A surface built mostly from helices, with exposed hydrocarbon lying among acids, amides and histidines, poses a chemical problem: a binder has to cover the greasy parts without stranding the polar groups beside them. Our example is a YCII-related domain-containing protein from Streptococcus, and our binder is a nanobody. Every structure and outcome here is a computer's prediction, and none comes from the bench.

The target sequence: MLYLYLMTNKNELTEQLIKDNVEHLKQLDAENKLVLCGSLHDYPGDMVVFNEDCYDQAILIAESDPFIHSGCKTHELRCLEVANQDNHYLL

The starting nanobody: QVQLQESGGGLVQAGGSLRLSCAASGNIYSIYYAGWYRQAPGKERELVAGILSNGLTYYADSVKGRFTISRDNAKNTVYLQMNSLKPEDTAVYYCAVVAATKENPSAVRPYWGQGTQVTVSS

Predicted complex (target, then binder):
Amino acid sequence: MLYLYLMTNKNELTEQLIKDNVEHLKQLDAENKLVLCGSLHDYPGDMVVFNEDCYDQAILIAESDPFIHSGCKTHELRCLEVANQDNHYLL
Amino acid sequence: QVQLQESGGGLVQAGGSLRLSCAASGNIYSIYYAGWYRQAPGKERELVAGILSNGLTYYADSVKGRFTISRDNAKNTVYLQMNSLKPEDTAVYYCAVVAATKENPSAVRPYWGQGTQVTVSS
């Protein structure tokens, strides 16, 4: 299933936290679970979109993110249903 | 495959202390995150405390100053020291980790324990 966490900026980041977050994302990417991630242009925060089997697995991924764990960003975890031709959302 | 075994739960009087342990097995390469979660009857599971591999800790507001998370990397064990326990701390406590095994050090995956009951009497 596809999950996302939207992060909102709260406190300043250190260079070490940024490095730690990059390693978190690389680990997720190495498992072919990372779909996309990036900073939002018009919102003070970031989004990470990834695959996991269920909410219980997804919440551990989100809460292990150094940005979330440190409290430097708040987060909201959501399950996403992809709209495509096969599920008739794009009729 | 990583397996988690919690221990140290039980019945304790309000104001008392307990120490939970979570032993991780399965040829561990590294534990990148460990967390203690709890679920009281009729409530959603909540994160109580977490620790990253660099030692950075998180605590829920309801337990700050009373609970301490720690880890012993040599034993692949995570601890939760719970002091000044209150009846509202009564719950099943679950250990969880995000970890990799030596067979595949790049395969970082989440794992849950089966839980241990903590009951705080008034």

Numbering runs sequentially along each chain, not by an antibody scheme. Each round edits the parent sequence, the best nanobody so far, and is compared with it.

We begin with P110A. Pro110, in the binder's CDR3, lies against target Gln57, Leu60 and Ile61, and its backbone hydrogen-bonds to Gln57. The edit is computed to be unfavorable. Alanine keeps that bond but loses Ile61, and although binder Tyr33 picks up target His69, the ring's fit and stiffness are probably missed.

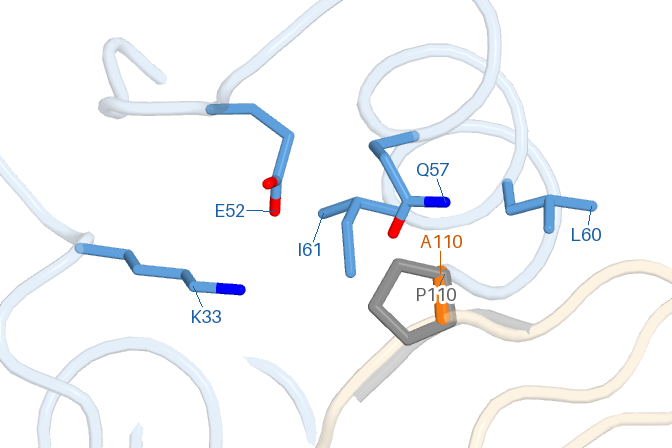
P110A beside target Gln57, Leu60 and Ile61, with the old side chain gray, the new one orange and target residues blue. Throughout, dashed lines are the polar contacts of just the one model drawn; the text follows the consensus of the predictions, so the two can differ.

Round two, Y32G, removes a CDR1 ring that rests on target Gln27. Expected affinity is about unchanged, and we keep the parent sequence. The nanobody docks differently, with glycine only grazing target His69, so this says little about the ring's worth in the original pose.

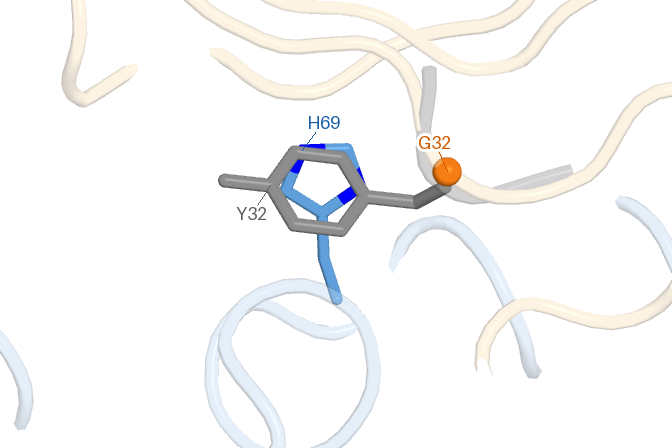
Y32G near target His69, with the old binder laid onto the new pose.

Next, P110Y puts a large aromatic where proline meets target Gln57, Leu60 and Ile61. This is expected to reduce affinity sharply. No reliable binding mode emerges; perhaps the space is too tight for tyrosine.

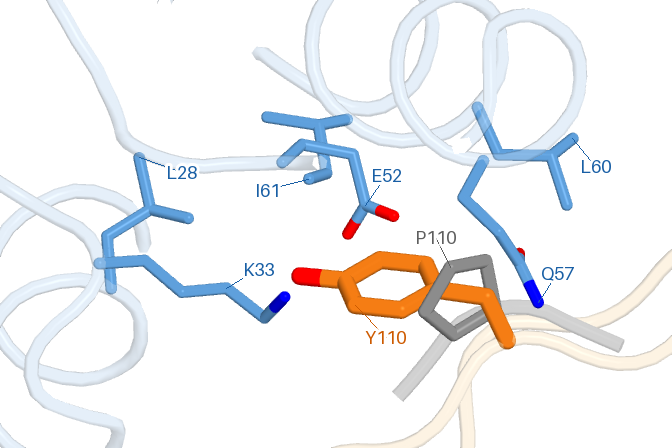
P110Y with target Gln57, Leu60 and Ile61.

Round four pairs Y32F with Y33H in CDR1, where Tyr32 contacts target Gln27 and Tyr33 covers target Glu63 and Ser64. Together they are computed to be strongly unfavorable. The complex becomes uncertain, and we cannot apportion blame between the lost hydroxyl and the smaller ring.

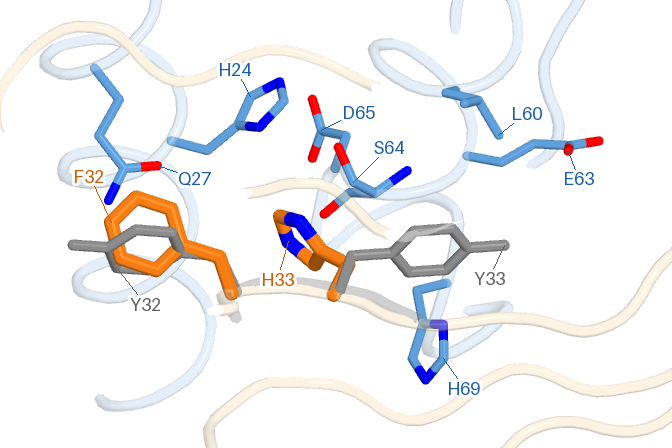
Y32F and Y33H near target Gln27, Glu63 and Ser64, with the variant laid onto the earlier pose.

In CDR2 we try L56Q. Leucine leans on target His69 and Ser70, with a backbone hydrogen bond to His69. Affinity is expected to fall. Glutamine hardly reaches either residue and the bond goes, though binder Tyr33 gains contact with His69. A nonpolar side chain seems to seat this loop better.

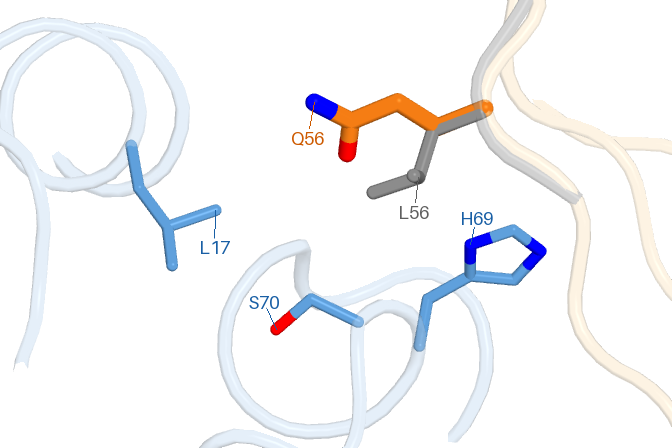
L56Q beside target His69 and Ser70.

Nearby, Y58F takes the hydroxyl off a CDR2 ring that sits against target His69. The result is computed to be highly unfavorable, with no dependable pose. A polar group may matter here, but the tyrosine shows no hydrogen bond to the target that would explain the loss.

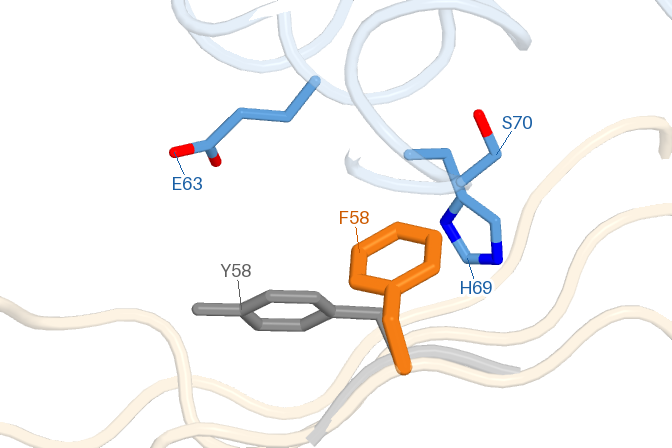
Y58F near target His69, with the variant laid onto the earlier pose.

Round seven is V98A, trimming a CDR3 valine that touches target Leu60 and Ser64. A large drop in affinity is expected. The nanobody cannot be placed with confidence, plausibly because two fewer carbons leave Leu60 poorly covered.

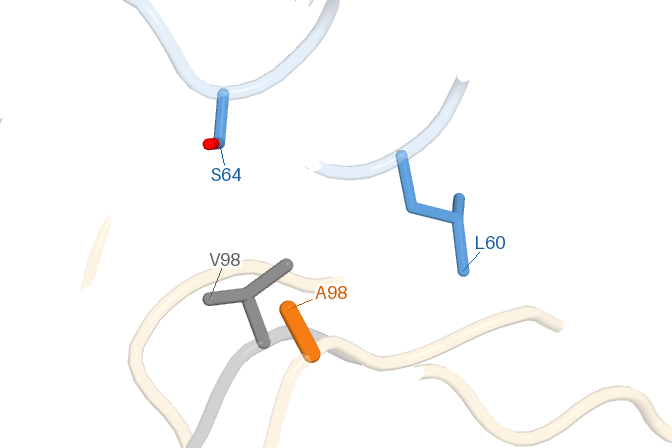
V98A with target Leu60 and Ser64.

A96S adds a hydroxyl to a CDR3 alanine that also meets target Leu60. It is computed to be very unfavorable, leaving the docking unresolved. Burying a hydroxyl against leucine likely costs hydration with nothing in return.

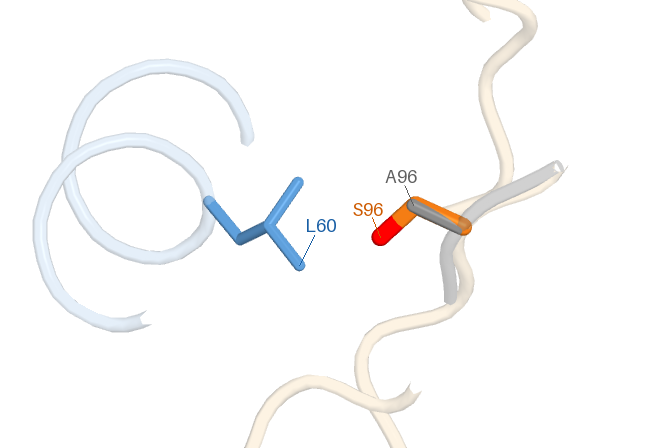
A96S near target Leu60, with the variant laid onto the earlier pose.

With V98T, the valine on target Leu60 and Ser64 keeps its shape but trades a methyl for a hydroxyl. This is expected to reduce affinity, though less than alanine does. Both contacts fade, while binder Trp112 gains a hydrogen bond to target Gln57. The two variants suggest that this position needs both bulk and nonpolar character.

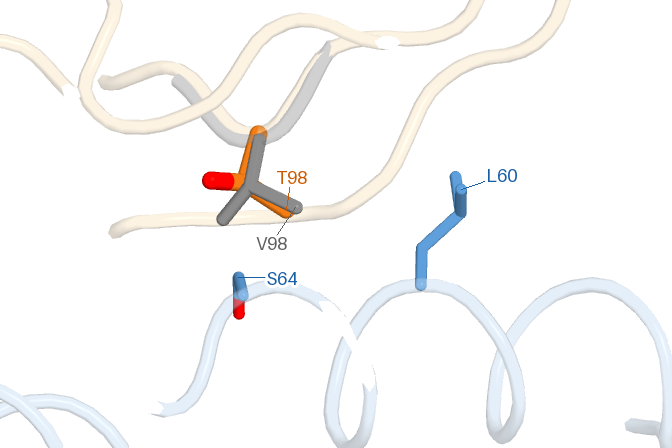
V98T with target Leu60 and Ser64.

Round ten combines I51R, at a CDR2 residue that only brushes target His69, with V108I, at a CDR3 residue against target Gln27. The pair is computed to be favorable and enters the parent sequence. Arginine remains peripheral and isoleucine stays on Gln27, but binder Tyr32 moves from Gln27 to target Ser64, hydrogen-bonding to its backbone. That shift may be the benefit, though we cannot assign it to either edit.

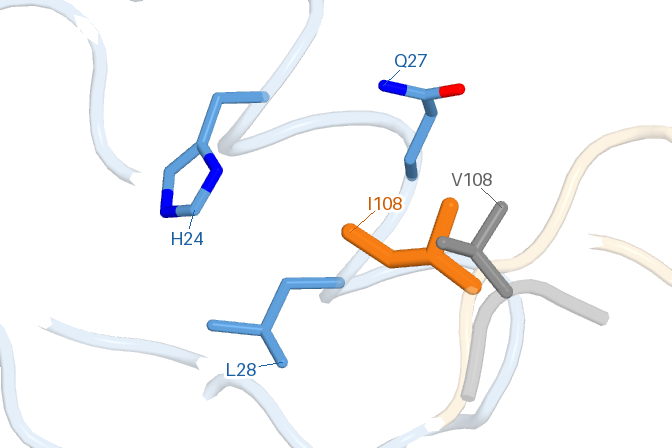
V108I beside target His24, Gln27 and Leu28.

T57S removes a methyl from a CDR2 threonine at the fringe of target His69. It is computed to be neutral and is not kept. Serine is just as marginal, so there is probably little to gain or lose.

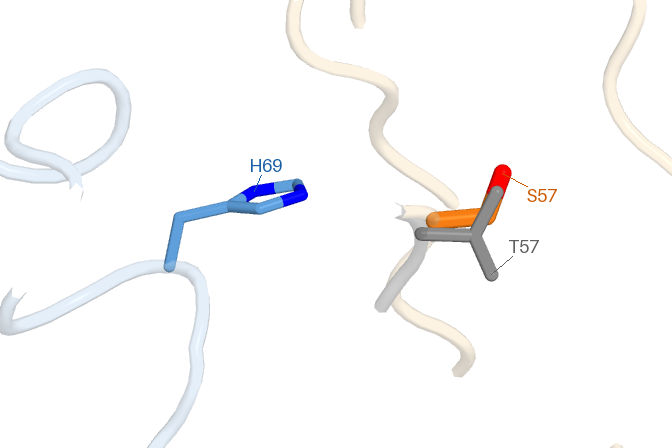
T57S near target His69.

Now comes Y58N; in the current parent sequence, the tyrosine makes only glancing contact with target His69. This edit is expected to enhance affinity, and we carry it forward. Asparagine nestles against His69 and hydrogen-bonds to both its side chain and its backbone, while binder Leu47 loses contact with target Glu63. Recalling phenylalanine, we can infer that well-placed polarity matters more here than a ring.

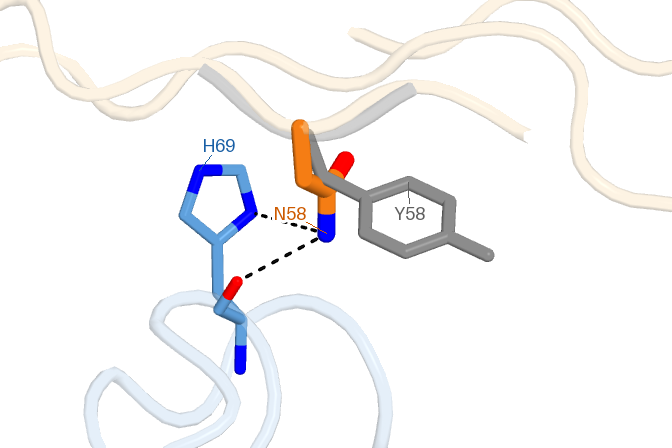
Y58N beside target His69.

Round thirteen makes two CDR2 edits, R51Q and L52T. Arg51 skims target His69, whereas Leu52 spans target Ser64, Pro66 and His69. The combination is computed to be unfavorable. Glutamine stays peripheral and threonine retains only His69. Lost nonpolar coverage is a plausible cause, but the arginine's removal may contribute.

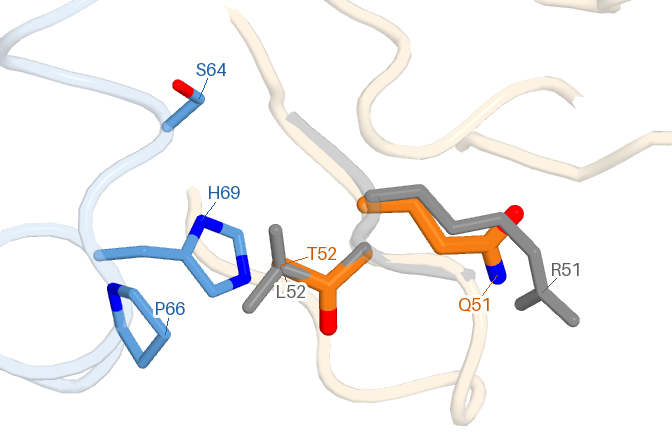
L52T and R51Q near target Ser64, Pro66 and His69.

L52Y then enlarges that same leucine on target Ser64, Pro66 and His69, together with A107H, at a CDR3 alanine lying on target Ala30 and Glu31. Affinity is expected to fall steeply, and no trustworthy complex forms. Either ring could crowd the interface.

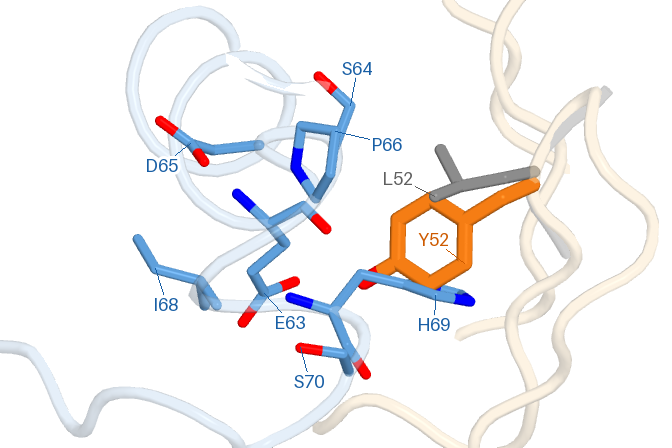
L52Y near target Ser64, Pro66 and His69, with the variant laid onto the earlier pose.

For P110T we return to the proline, which now touches target Glu52 as well as Gln57, Leu60 and Ile61. The edit is computed to be strongly unfavorable. Threonine hydrogen-bonds to Gln57, but the backbone bond and the Glu52 contact disappear. Binder Tyr32 also loses its hydrogen bonds to target Ser64 and His24, the latter a partner it has acquired along the way. With small, large and polar replacements all faring worse, proline's constrained backbone may be what positions the loop.

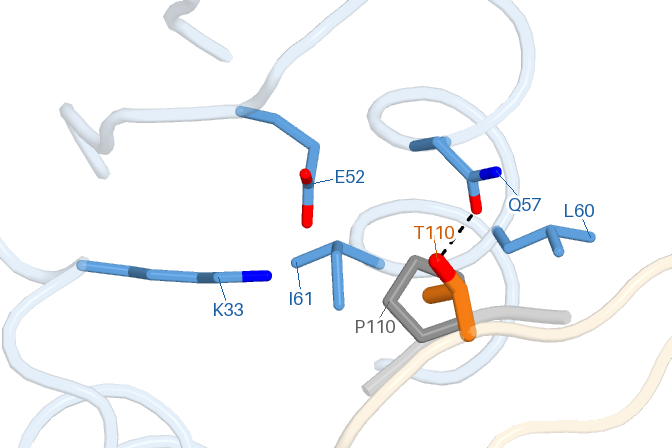
P110T with target Glu52, Gln57, Leu60 and Ile61.

Y111R changes the neighboring CDR3 residue, which scarcely meets target Leu60. It is expected to reduce affinity. Arginine only brushes target Gln57 and Leu60, yet binder Tyr32 again loses its hydrogen bonds to target His24 and Ser64. The effect looks indirect, perhaps through loop shape.

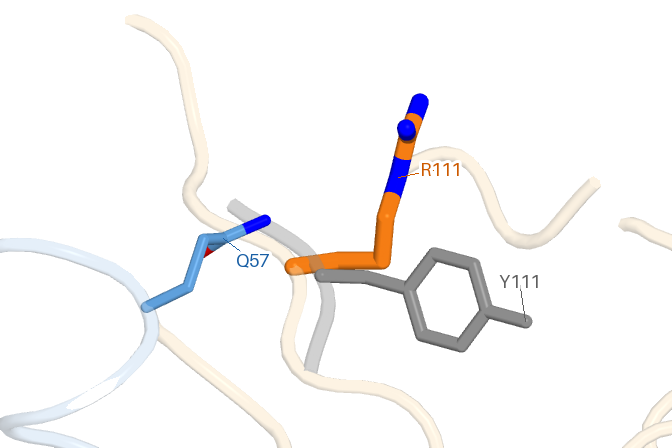
Y111R near target Gln57.

Round seventeen, A107G, removes the CDR3 methyl that rests on target Ala30 and Glu31. This is computed to be favorable and joins the parent sequence. Glycine itself makes little contact, but binder Asn104 gains hydrogen bonds to Glu31 and the backbone of Ala30. Extra room or backbone freedom probably lets the loop settle.

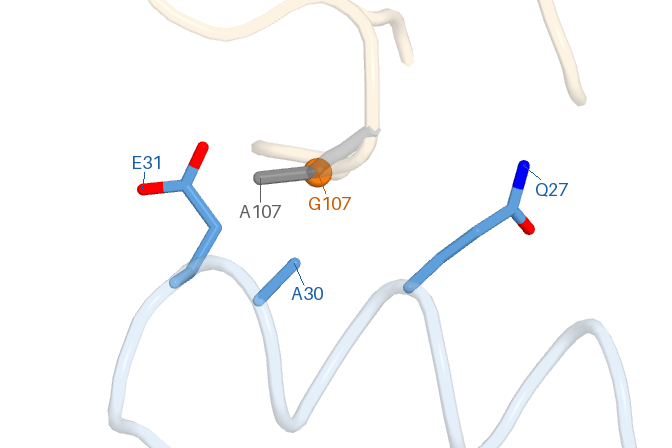
A107G beside target Gln27, Ala30 and Glu31.

I108V restores the original valine where isoleucine lies on target Gln27 and shares a backbone-to-backbone hydrogen bond with it. Expected affinity stays about level, so isoleucine remains. Valine keeps the packing, though that bond and the one from binder Tyr32 to target His24 vanish. The extra carbon seems dispensable here, hinting that I51R contributes in round ten without proving it.

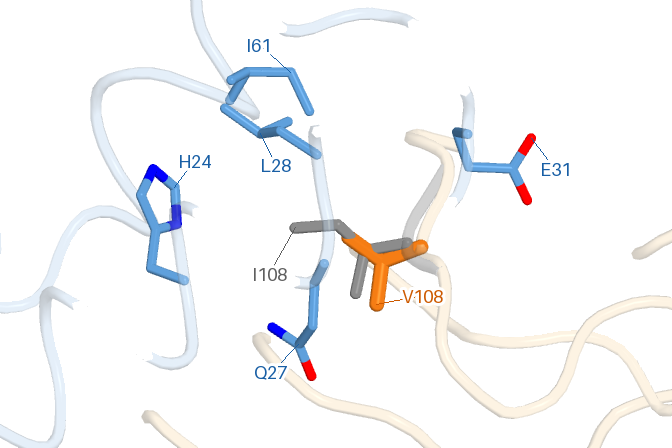
I108V beside target His24, Gln27 and Leu28.

The best design overall therefore carries I51R, Y58N, A107G and V108I. Its interface is confidently modelled, and it is expected to enhance affinity greatly over the starting nanobody.

Its sequence: QVQLQESGGGLVQAGGSLRLSCAASGNIYSIYYAGWYRQAPGKERELVAGRLSNGLTNYADSVKGRFTISRDNAKNTVYLQMNSLKPEDTAVYYCAVVAATKENPSGIRPYWGQGTQVTVSS

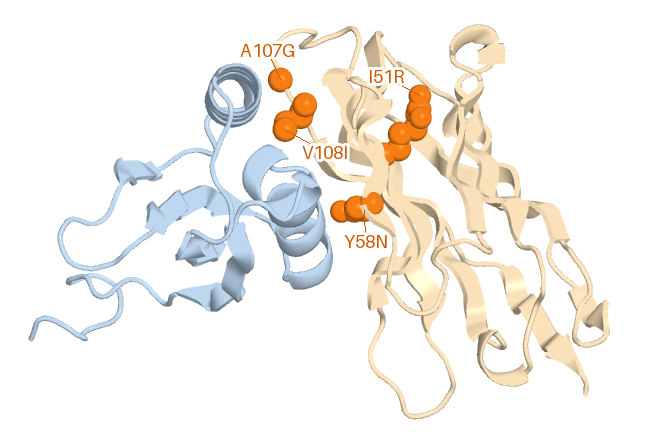
The whole final complex, with the target pale blue, the binder pale orange and side chains that differ from the start as orange spheres.

So what does this target want? Around its Leu60, the predictions favor compact nonpolar side chains: binder Ala96, Val98 and Pro110. Framework Tyr37 and Trp112 complete that cover, and binder Arg45 and Arg109 pair with target Asp56 and Glu31, although these four go untested. Around target His69, the predictions favor leucines at binder positions 52 and 56 and a short hydrogen-bonding amide at 58. Along the helix running from target His24 to Glu31, they favor valine or isoleucine at binder position 108 and glycine at 107, which appears to let binder Asn104 reach the surface.

The predictions argue against adding hydroxyls or removing bulk beside target Leu60, against replacing binder Pro110, and against a bare phenyl ring at binder position 58. They also favor keeping binder Tyr32 and Tyr33 as a pair, and leaving binder Tyr111 alone, since even a residue that hardly meets the target may hold its neighbors in place.